# Side-chain replacements in a nanobody against a DUF1905 protein

The target was a DUF1905 domain-containing protein from Actinomycetes.

Target sequence, possibly a single domain of the protein: MPTFTAEIHRFPGPGGWHYVPVPPETADHFAPGMTRVAARIGATHWATSLLPKGDGTRFLALKAAVRKSEGLHEGDVVTVELEPGHRGG

Starting nanobody, numbered sequentially rather than by an antibody scheme: QVQLVETGGGLVQAGGSLRLSCAASGSISSLASVGWFRQAPGKEREFVATILIFLGSTYYADSVKGRFTISRDNGKNMVYLQMHSLKPEDTAIYYCAADPGSVGGDPSDYEYWGQGTQVTVSS

Predicted complex (target, then binder):
Amino acid sequence: MPTFTAEIHRFPGPGGWHYVPVPPETADHFAPGMTRVAARIGATHWATSLLPKGDGTRFLALKAAVRKSEGLHEGDVVTVELEPGHRGG
Amino acid sequence: QVQLVETGGGLVQAGGSLRLSCAASGSISSLASVGWFRQAPGKEREFVATILIFLGSTYYADSVKGRFTISRDNGKNMVYLQMHSLKPEDTAIYYCAADPGSVGGDPSDYEYWGQGTQVTVSS
């Protein structure tokens, strides 16, 4: 089960949302492009996608519900566990 | 709470074009993403395209790349799906979907959904 540690960033401007960069070594465990994953931080699990950032890297969005459940803010360092997103395909 | 209403569906010949519109109640600038899904009879709802409202980045299903373009007009609280080179296999109910904090290619990524608009492409 790939696991990584990353700092939470926020895209600038109004409506900017929170994300973590996914290290290439971790991202390379998963199919390229926009790819479904199951993620965990602390006690919170959620389904989401690895998203291409446009610079050859991928990131993971941290939706408000996840941040609220774990008390997460921009600048926090978190450990994220990733698994393939669904059905054993 | 956001409500979404799709318009612009209809009957079109193969090779034709349509533009779908999604009108949002409230400001779309409070949303992380707005996207389009479609569902043909007897099939599961499938991803078509999505746009990150703040960044403007767009993502497409492979089956529509080069033919469909998603765009936004934040001032009008509208998201559009411009469809060109339509094929009979594009026939489906098209749904607008939105989420305040996530984005992705799966229906579970989206909290708000419209009622859908029918697109029928005749051969």
């Amino acid at each position: 089960m790939p696991t990584f540690t990353a700092e939470i960033h926020r895209f600038p401007g109004p409506g900017g949302w929170h994300y973590v960069p996914v290290p290439p070594e971790t991202a390379d465990h998963f199919a390229p492009g926009m790819t479904r994953v199951a993620a965990r931080i602390g006690a919170t699990h959620w389904a989401t996608s690895l998203l291409p950032k446009g610079d050859g890297t991928r990131f993971l969005a941290l939706k408000a519900a996840v941040r609220k459940s774990e008390g997460l803010h921009e600048g926090d360092v978190v450990t994220v566990e990733l698994e393939p997103g669904h059905r054993g395909g | 709470q956001v409500q979404l209403v799709e318009t612009g569906g209809g009957l079109v010949q193969a090779g034709g074009s349509l533009r779908l519109s999604c009108a949002a109640s409230g400001s779309i600038s409070s949303l992380a993403s707005v996207g389009w899904f479609r569902q043909a009879p007897g099939k599961e709802r499938e991803f078509v395209a999505t746009i990150l409202i703040f960044l403007g980045s767009t993502y497409y299903a492979d089956s529509v790349k080069g033919r469909f373009t998603i765009s936004r007009d934040n001032g009008k609280n509208m998201v559009y799906l411009q469809m060109h080179s339509l094929k009979p296999e594009d026939t489906a109910i098209y749904y607008c979907a939105a989420d305040p904090g996530s984005v992705g290619g799966d229906p579970s990524d989206y909290e708000y959904w419209g009622q859908g608009t029918q697109v029928t492409v005749s051969s």

All structures and binding effects described here were computed, and none was measured.

## L55N

In the starting design, L55 in the nanobody's CDR2 rested against F11 on a strand of the target. Replacing it with asparagine left predicted affinity about the same. The variant could not be positioned reliably on the target, so the contacts of the smaller, polar side chain were unknown. The starting design remained the current lead.

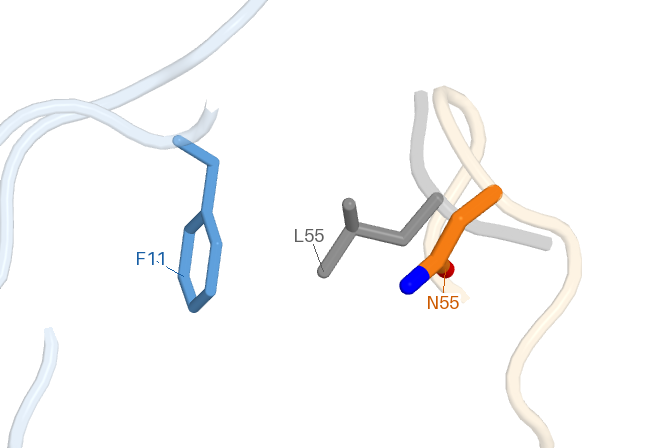
L55N beside target F11, with the old side chain in gray, the new one in orange and target residues in blue. Here and below, any dashes link polar atoms that lie close in one sampled model; the text counts only contacts that most of the models share.

## V103P

V103, in CDR3, made hydrophobic contact with the target's W17 and L51. Proline at this position was expected to hurt binding and was not kept. Its model was too uncertain to show new contacts. Proline restricts the backbone and removes an amide hydrogen, so it may have disturbed the loop shape that presented valine to the target.

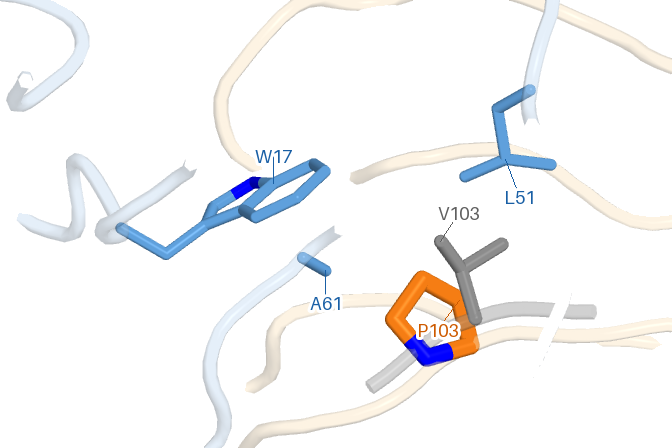
V103P laid onto the earlier design's pose, with target W17, L51 and A61.

## S102D

The neighboring CDR3 residue, S102, lay against K63 in a target loop. With aspartate in its place, the variant ranked level with the current lead and was set aside. D102 kept the contact and added a salt bridge to K63. The cost of stripping water from the charged groups may have offset their attraction, as often happens at protein surfaces.

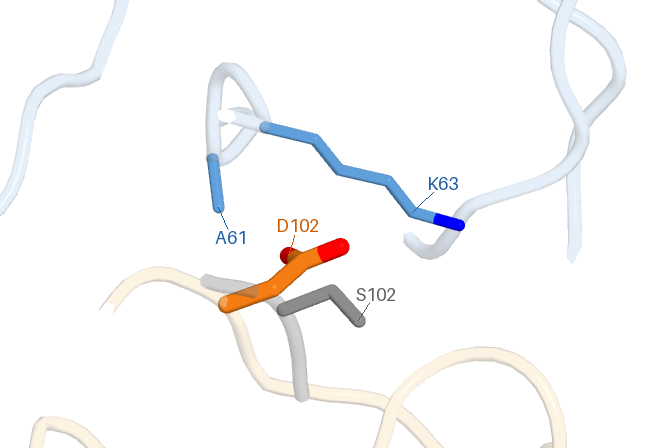
S102D with target A61 and K63.

## V34M

The nanobody's V34, in CDR1, had no consistent contact with the target. Methionine brought neither a predicted gain nor a loss. The longer side chain also failed to engage the target, which probably explained the indifference, and valine stayed.

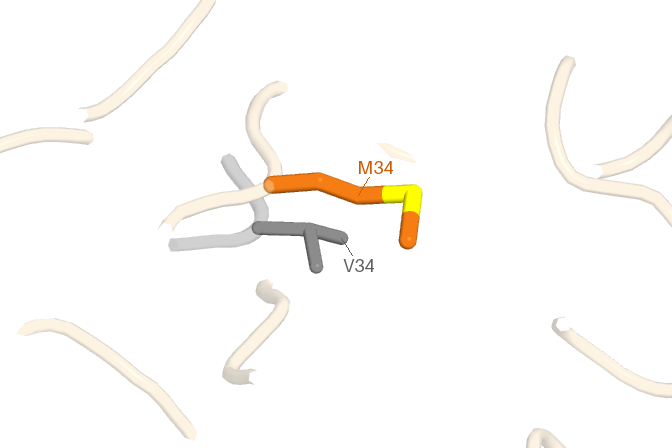
V34M, with no target residue close enough to be drawn.

## S108Q

S108 in CDR3 formed a hydrogen bond with R36 on a target strand. Predicted affinity was essentially unchanged when it became glutamine. Glutamine can also accept a hydrogen bond from arginine, but the binding geometry was too uncertain to tell whether it did. The replacement was not adopted.

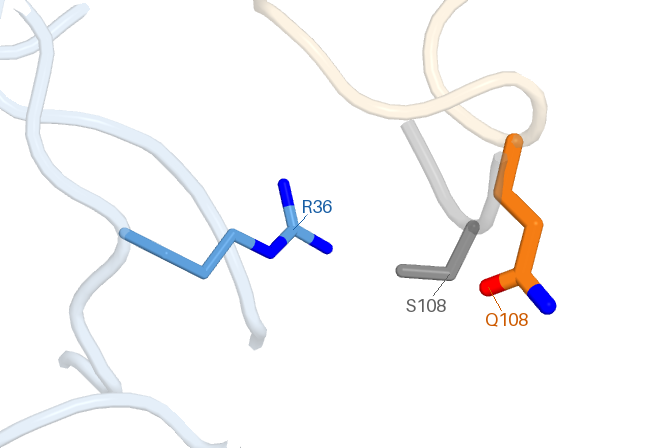
S108Q with target R36.

## L55F

Another replacement of CDR2 L55, the leucine touching target F11, introduced phenylalanine. This variant ranked about the same as the current lead. F55 met F11 just as leucine had, and the aromatic ring reached no new partner. Together with the asparagine result, this suggested that the contact contributed little, and leucine was retained.

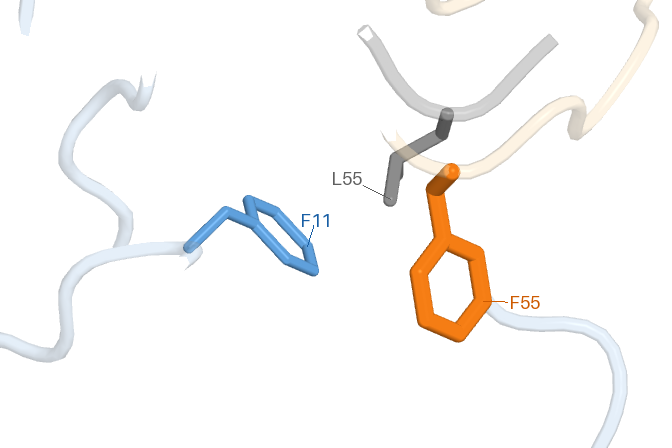
L55F with target F11.

## G101E

G101 in CDR3 only grazed the target's L62 and K63. Replacing it with glutamate produced a large predicted gain, and the variant became the current lead.

E101 lay against target W17 and A64, formed a hydrogen bond to the backbone of the helical A64, and made a salt bridge with R67. Next door, the nanobody's S102 lost its contact with K63. The likely explanation was that glutamate occupied space that glycine had left empty, its methylene groups providing contact surface while its carboxylate reached polar partners.

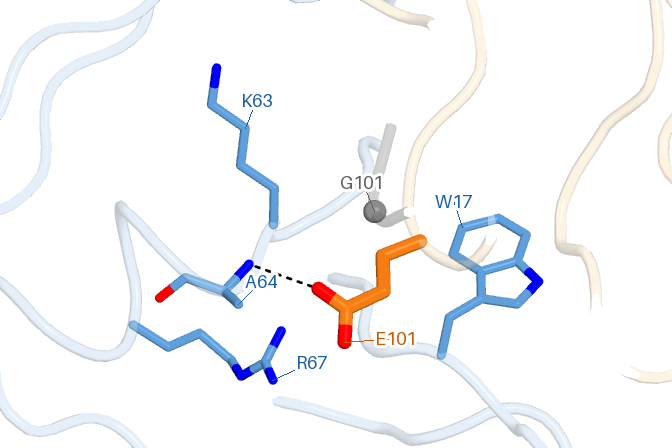
G101E with target W17, K63, A64 and R67.

## S108K

In the current lead, which now carried G101E, CDR3 S108 made only a glancing contact with target R36. Predicted affinity fell when lysine replaced it. K108 found no lasting partner, although the nanobody's V103 regained contact with target W17. A positive charge near R36 was probably unfavorable, since neutral glutamine had been tolerated here in the starting design. Serine was kept.

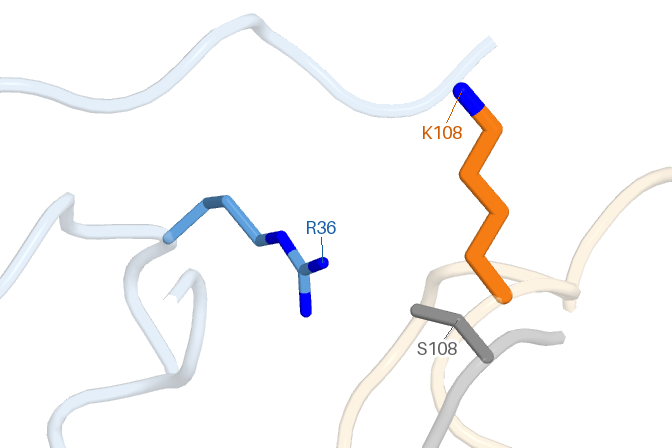
S108K with target R36.

## S102G

At this stage CDR3 S102 did no more than brush the target's A61. The glycine variant ranked better, and S102G joined G101E in the current lead.

G102 itself made only faint contacts with target W17, A61 and K63, but its surroundings changed. The nanobody's D99 gained a salt bridge to K63, V103 settled against W17, and S108 recovered its hydrogen bond to R36. In exchange, nanobody Y59 lost contact with target M34, and E101 lost its salt bridge to R67. Glycine allows backbone angles that other residues disfavor and may have let CDR3 seat itself better. That would also fit the earlier lack of benefit from aspartate, which offered no such freedom.

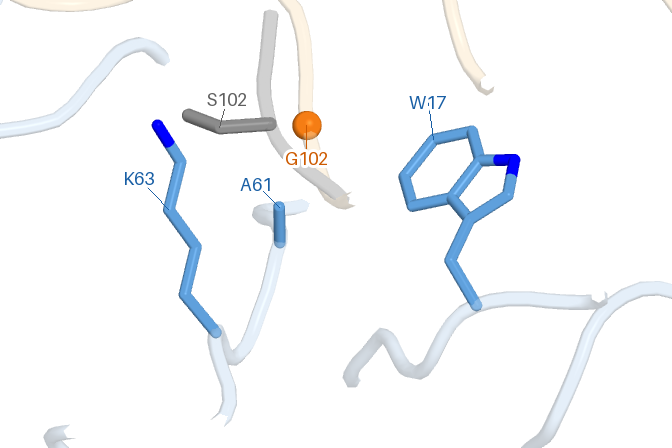
S102G with target W17, A61 and K63.

## L52S

L52 in CDR2 leaned on W17, a tryptophan on a target strand. Shortening it to serine caused a large predicted loss, and the current lead stood.

S52 scarcely reached the tryptophan. Elsewhere, nanobody F54 gained contact with target F11 and lost G13, Y59 returned to M34, and E101 exchanged its K63 contact for the R67 salt bridge. These adjustments did not compensate. Leucine probably covered part of the indole ring with nonpolar surface, which a small hydroxyl-bearing side chain could not supply.

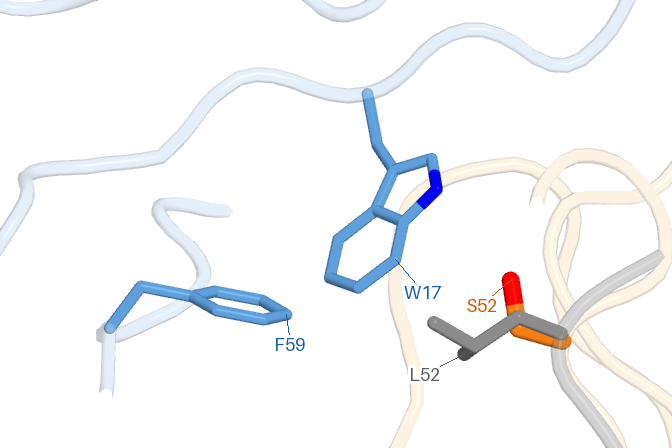
L52S with target W17 and F59.

## D109Q

D109 in CDR3 formed a salt bridge with target R36 and a backbone hydrogen bond with K63. With neutral glutamine in its place, predicted affinity fell sharply, so aspartate was retained.

Q109 kept the bond to K63, touched target A47 and T48, and formed hydrogen bonds with T48 and S49. The nanobody also recovered the Y59 contact with M34 and the E101 salt bridge to R67. However, target R36 lost both its salt bridge with position 109 and its hydrogen bond with S108. The pairing with R36 appeared to be worth more than the new contacts.

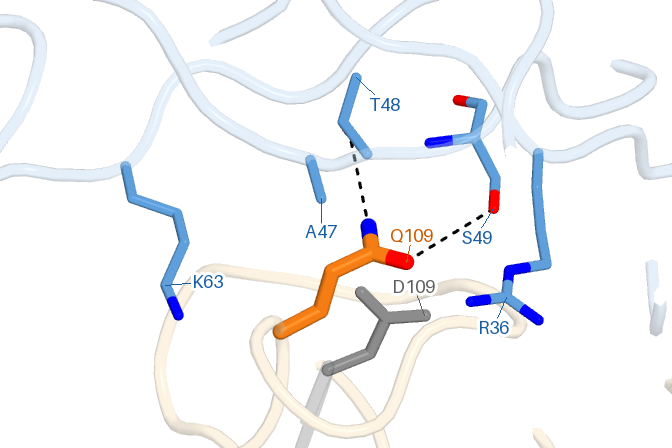
D109Q with target R36, A47, T48, S49 and K63.

## D109Y

The same CDR3 aspartate, partner to the target's R36 and K63, was also replaced with tyrosine. This variant ranked far worse than the current lead and was dropped. No dependable binding geometry emerged, so its contacts could not be described. Tyrosine and glutamine both lack a negative charge and are larger than aspartate, suggesting that the site favored a short acidic side chain.

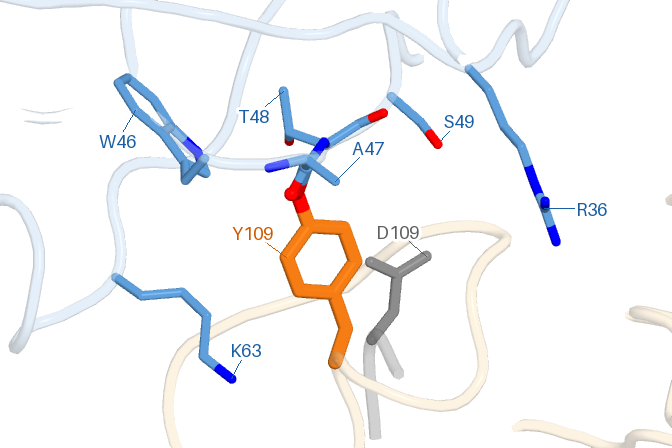
D109Y with target R36, W46, A47, T48, S49 and K63.

## G105I

G105 in CDR3 lay in marginal contact with the target's M34 and S49. Isoleucine was expected to help binding greatly, and G105I was carried forward alongside G101E+S102G.

I105 fitted against target M34, T35 and R36 and made a backbone hydrogen bond with S49. In addition, nanobody Y59 regained M34, and V103 reached target F59. The branched hydrocarbon probably filled a gap beside the methionine and the nonpolar portions of the threonine and arginine. Its more restricted backbone may also have steadied this part of the loop.

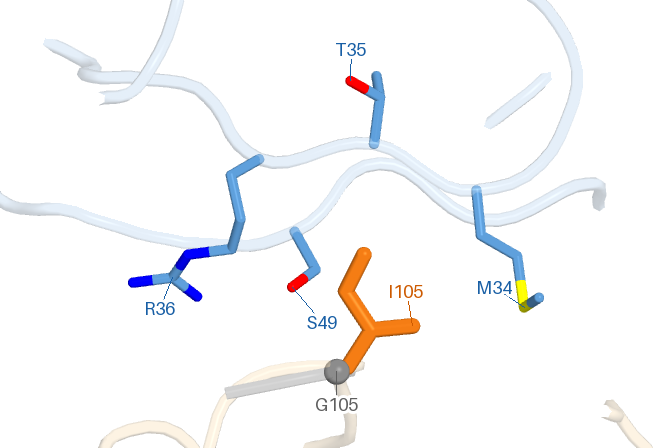
G105I with target M34, T35, R36 and S49.

## F54Y

In CDR2, F54 lay along the target loop formed by P12, G13 and P14. Conversion to tyrosine made no appreciable difference to predicted affinity. Y54 touched the same residues, and its hydroxyl gained no hydrogen bond to the target. The shared aromatic ring, a good match for proline rings, probably provided the contact in both cases. The current lead kept phenylalanine.

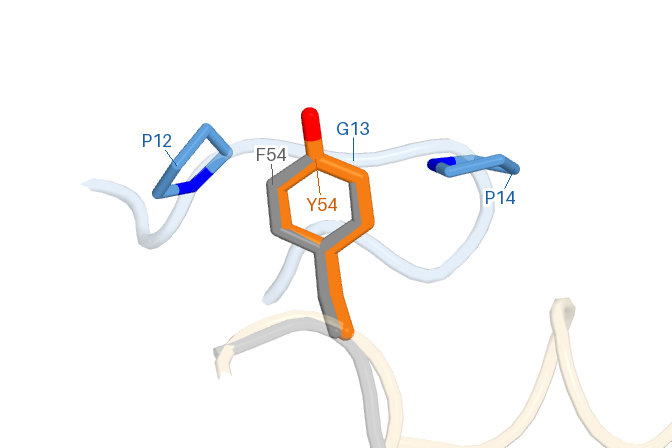
F54Y with target P12, G13 and P14.

## D99Y

D99 in CDR3 had formed a salt bridge with target K63 since the S102G replacement. Substituting tyrosine led to a large predicted loss and left the current lead in place.

Y99 only skimmed target A61 and K63. The nanobody's E101 again swapped K63 for a salt bridge with R67, while both S108 and D109 lost their bonds to R36. Removing the charge or adding the bulky ring therefore seemed to unsettle a wider CDR3 network, although this variant could not separate the two causes.

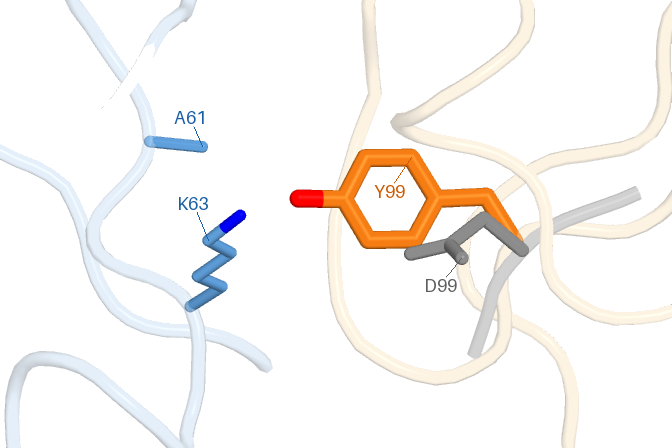
D99Y with target A61 and K63.

## S108T

CDR3 S108 was hydrogen-bonded to target R36 in the current lead. The threonine variant ranked about equally and was not taken forward. T108 preserved the hydrogen bond, and its extra methyl group offered no evident advantage. Across the replacements tried, this position seemed to accept neutral polar residues more readily than a positive one.

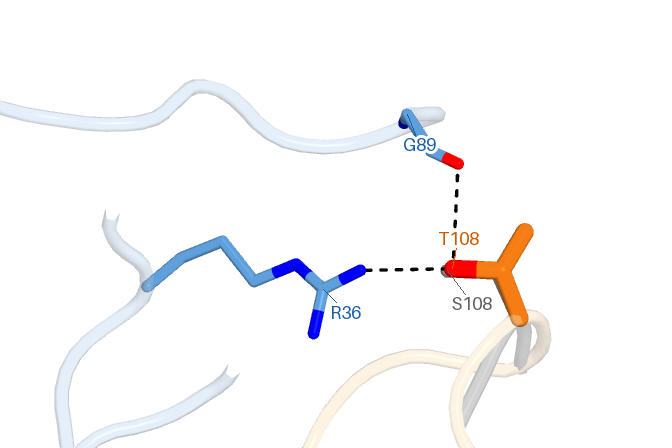
S108T with target R36 and G89.

## The resulting design

The best design carried G101E+S102G+G105I, all in CDR3. It ranked far better than the starting nanobody, and its interface was predicted with confidence.

Final nanobody sequence: QVQLVETGGGLVQAGGSLRLSCAASGSISSLASVGWFRQAPGKEREFVATILIFLGSTYYADSVKGRFTISRDNGKNMVYLQMHSLKPEDTAIYYCAADPEGVGIDPSDYEYWGQGTQVTVSS

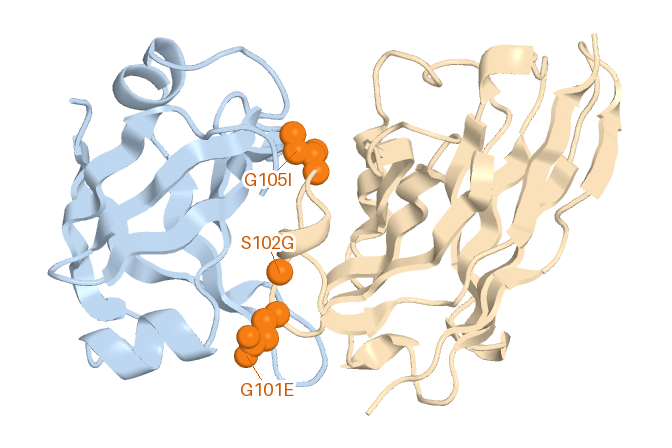
The whole final complex, with the target in pale blue, the nanobody in pale orange and the side chains that differ from the start as orange spheres.

## What the predictions favored at this target

The predictions favored nonpolar cover for target W17, supplied by the nanobody's A32, L52 and V103, with V103 extending to target L51 and F59. Around target M34, they favored the branched hydrophobic I105, which joined the nanobody's F47 and Y59. Neither of those aromatic residues was varied, nor was A32.

The target's basic residues were best matched by acidic CDR3 side chains, with D99 paired to K63 and D109 to R36. Glutamate was favored at nanobody position 101, where it contacted target K63 and A64 and bonded to the A64 backbone. Its salt bridge to R67 was absent from the final model and appeared dispensable. Glycine was preferred at position 102, probably for the loop shape it allowed.

Other nanobody positions were more permissive in the predictions. Position 54 accepted phenylalanine or tyrosine, position 55 tolerated asparagine or phenylalanine, and position 108 accommodated serine, threonine or glutamine. The replacements to avoid were serine at 52, proline at 103, lysine at 108, and those that removed the acid at 99 or 109. An added salt bridge or hydrogen bond did not by itself ensure a predicted gain. The largest gains came where a glycine at the edge of contact gave way to a side chain that suited the adjacent target surface.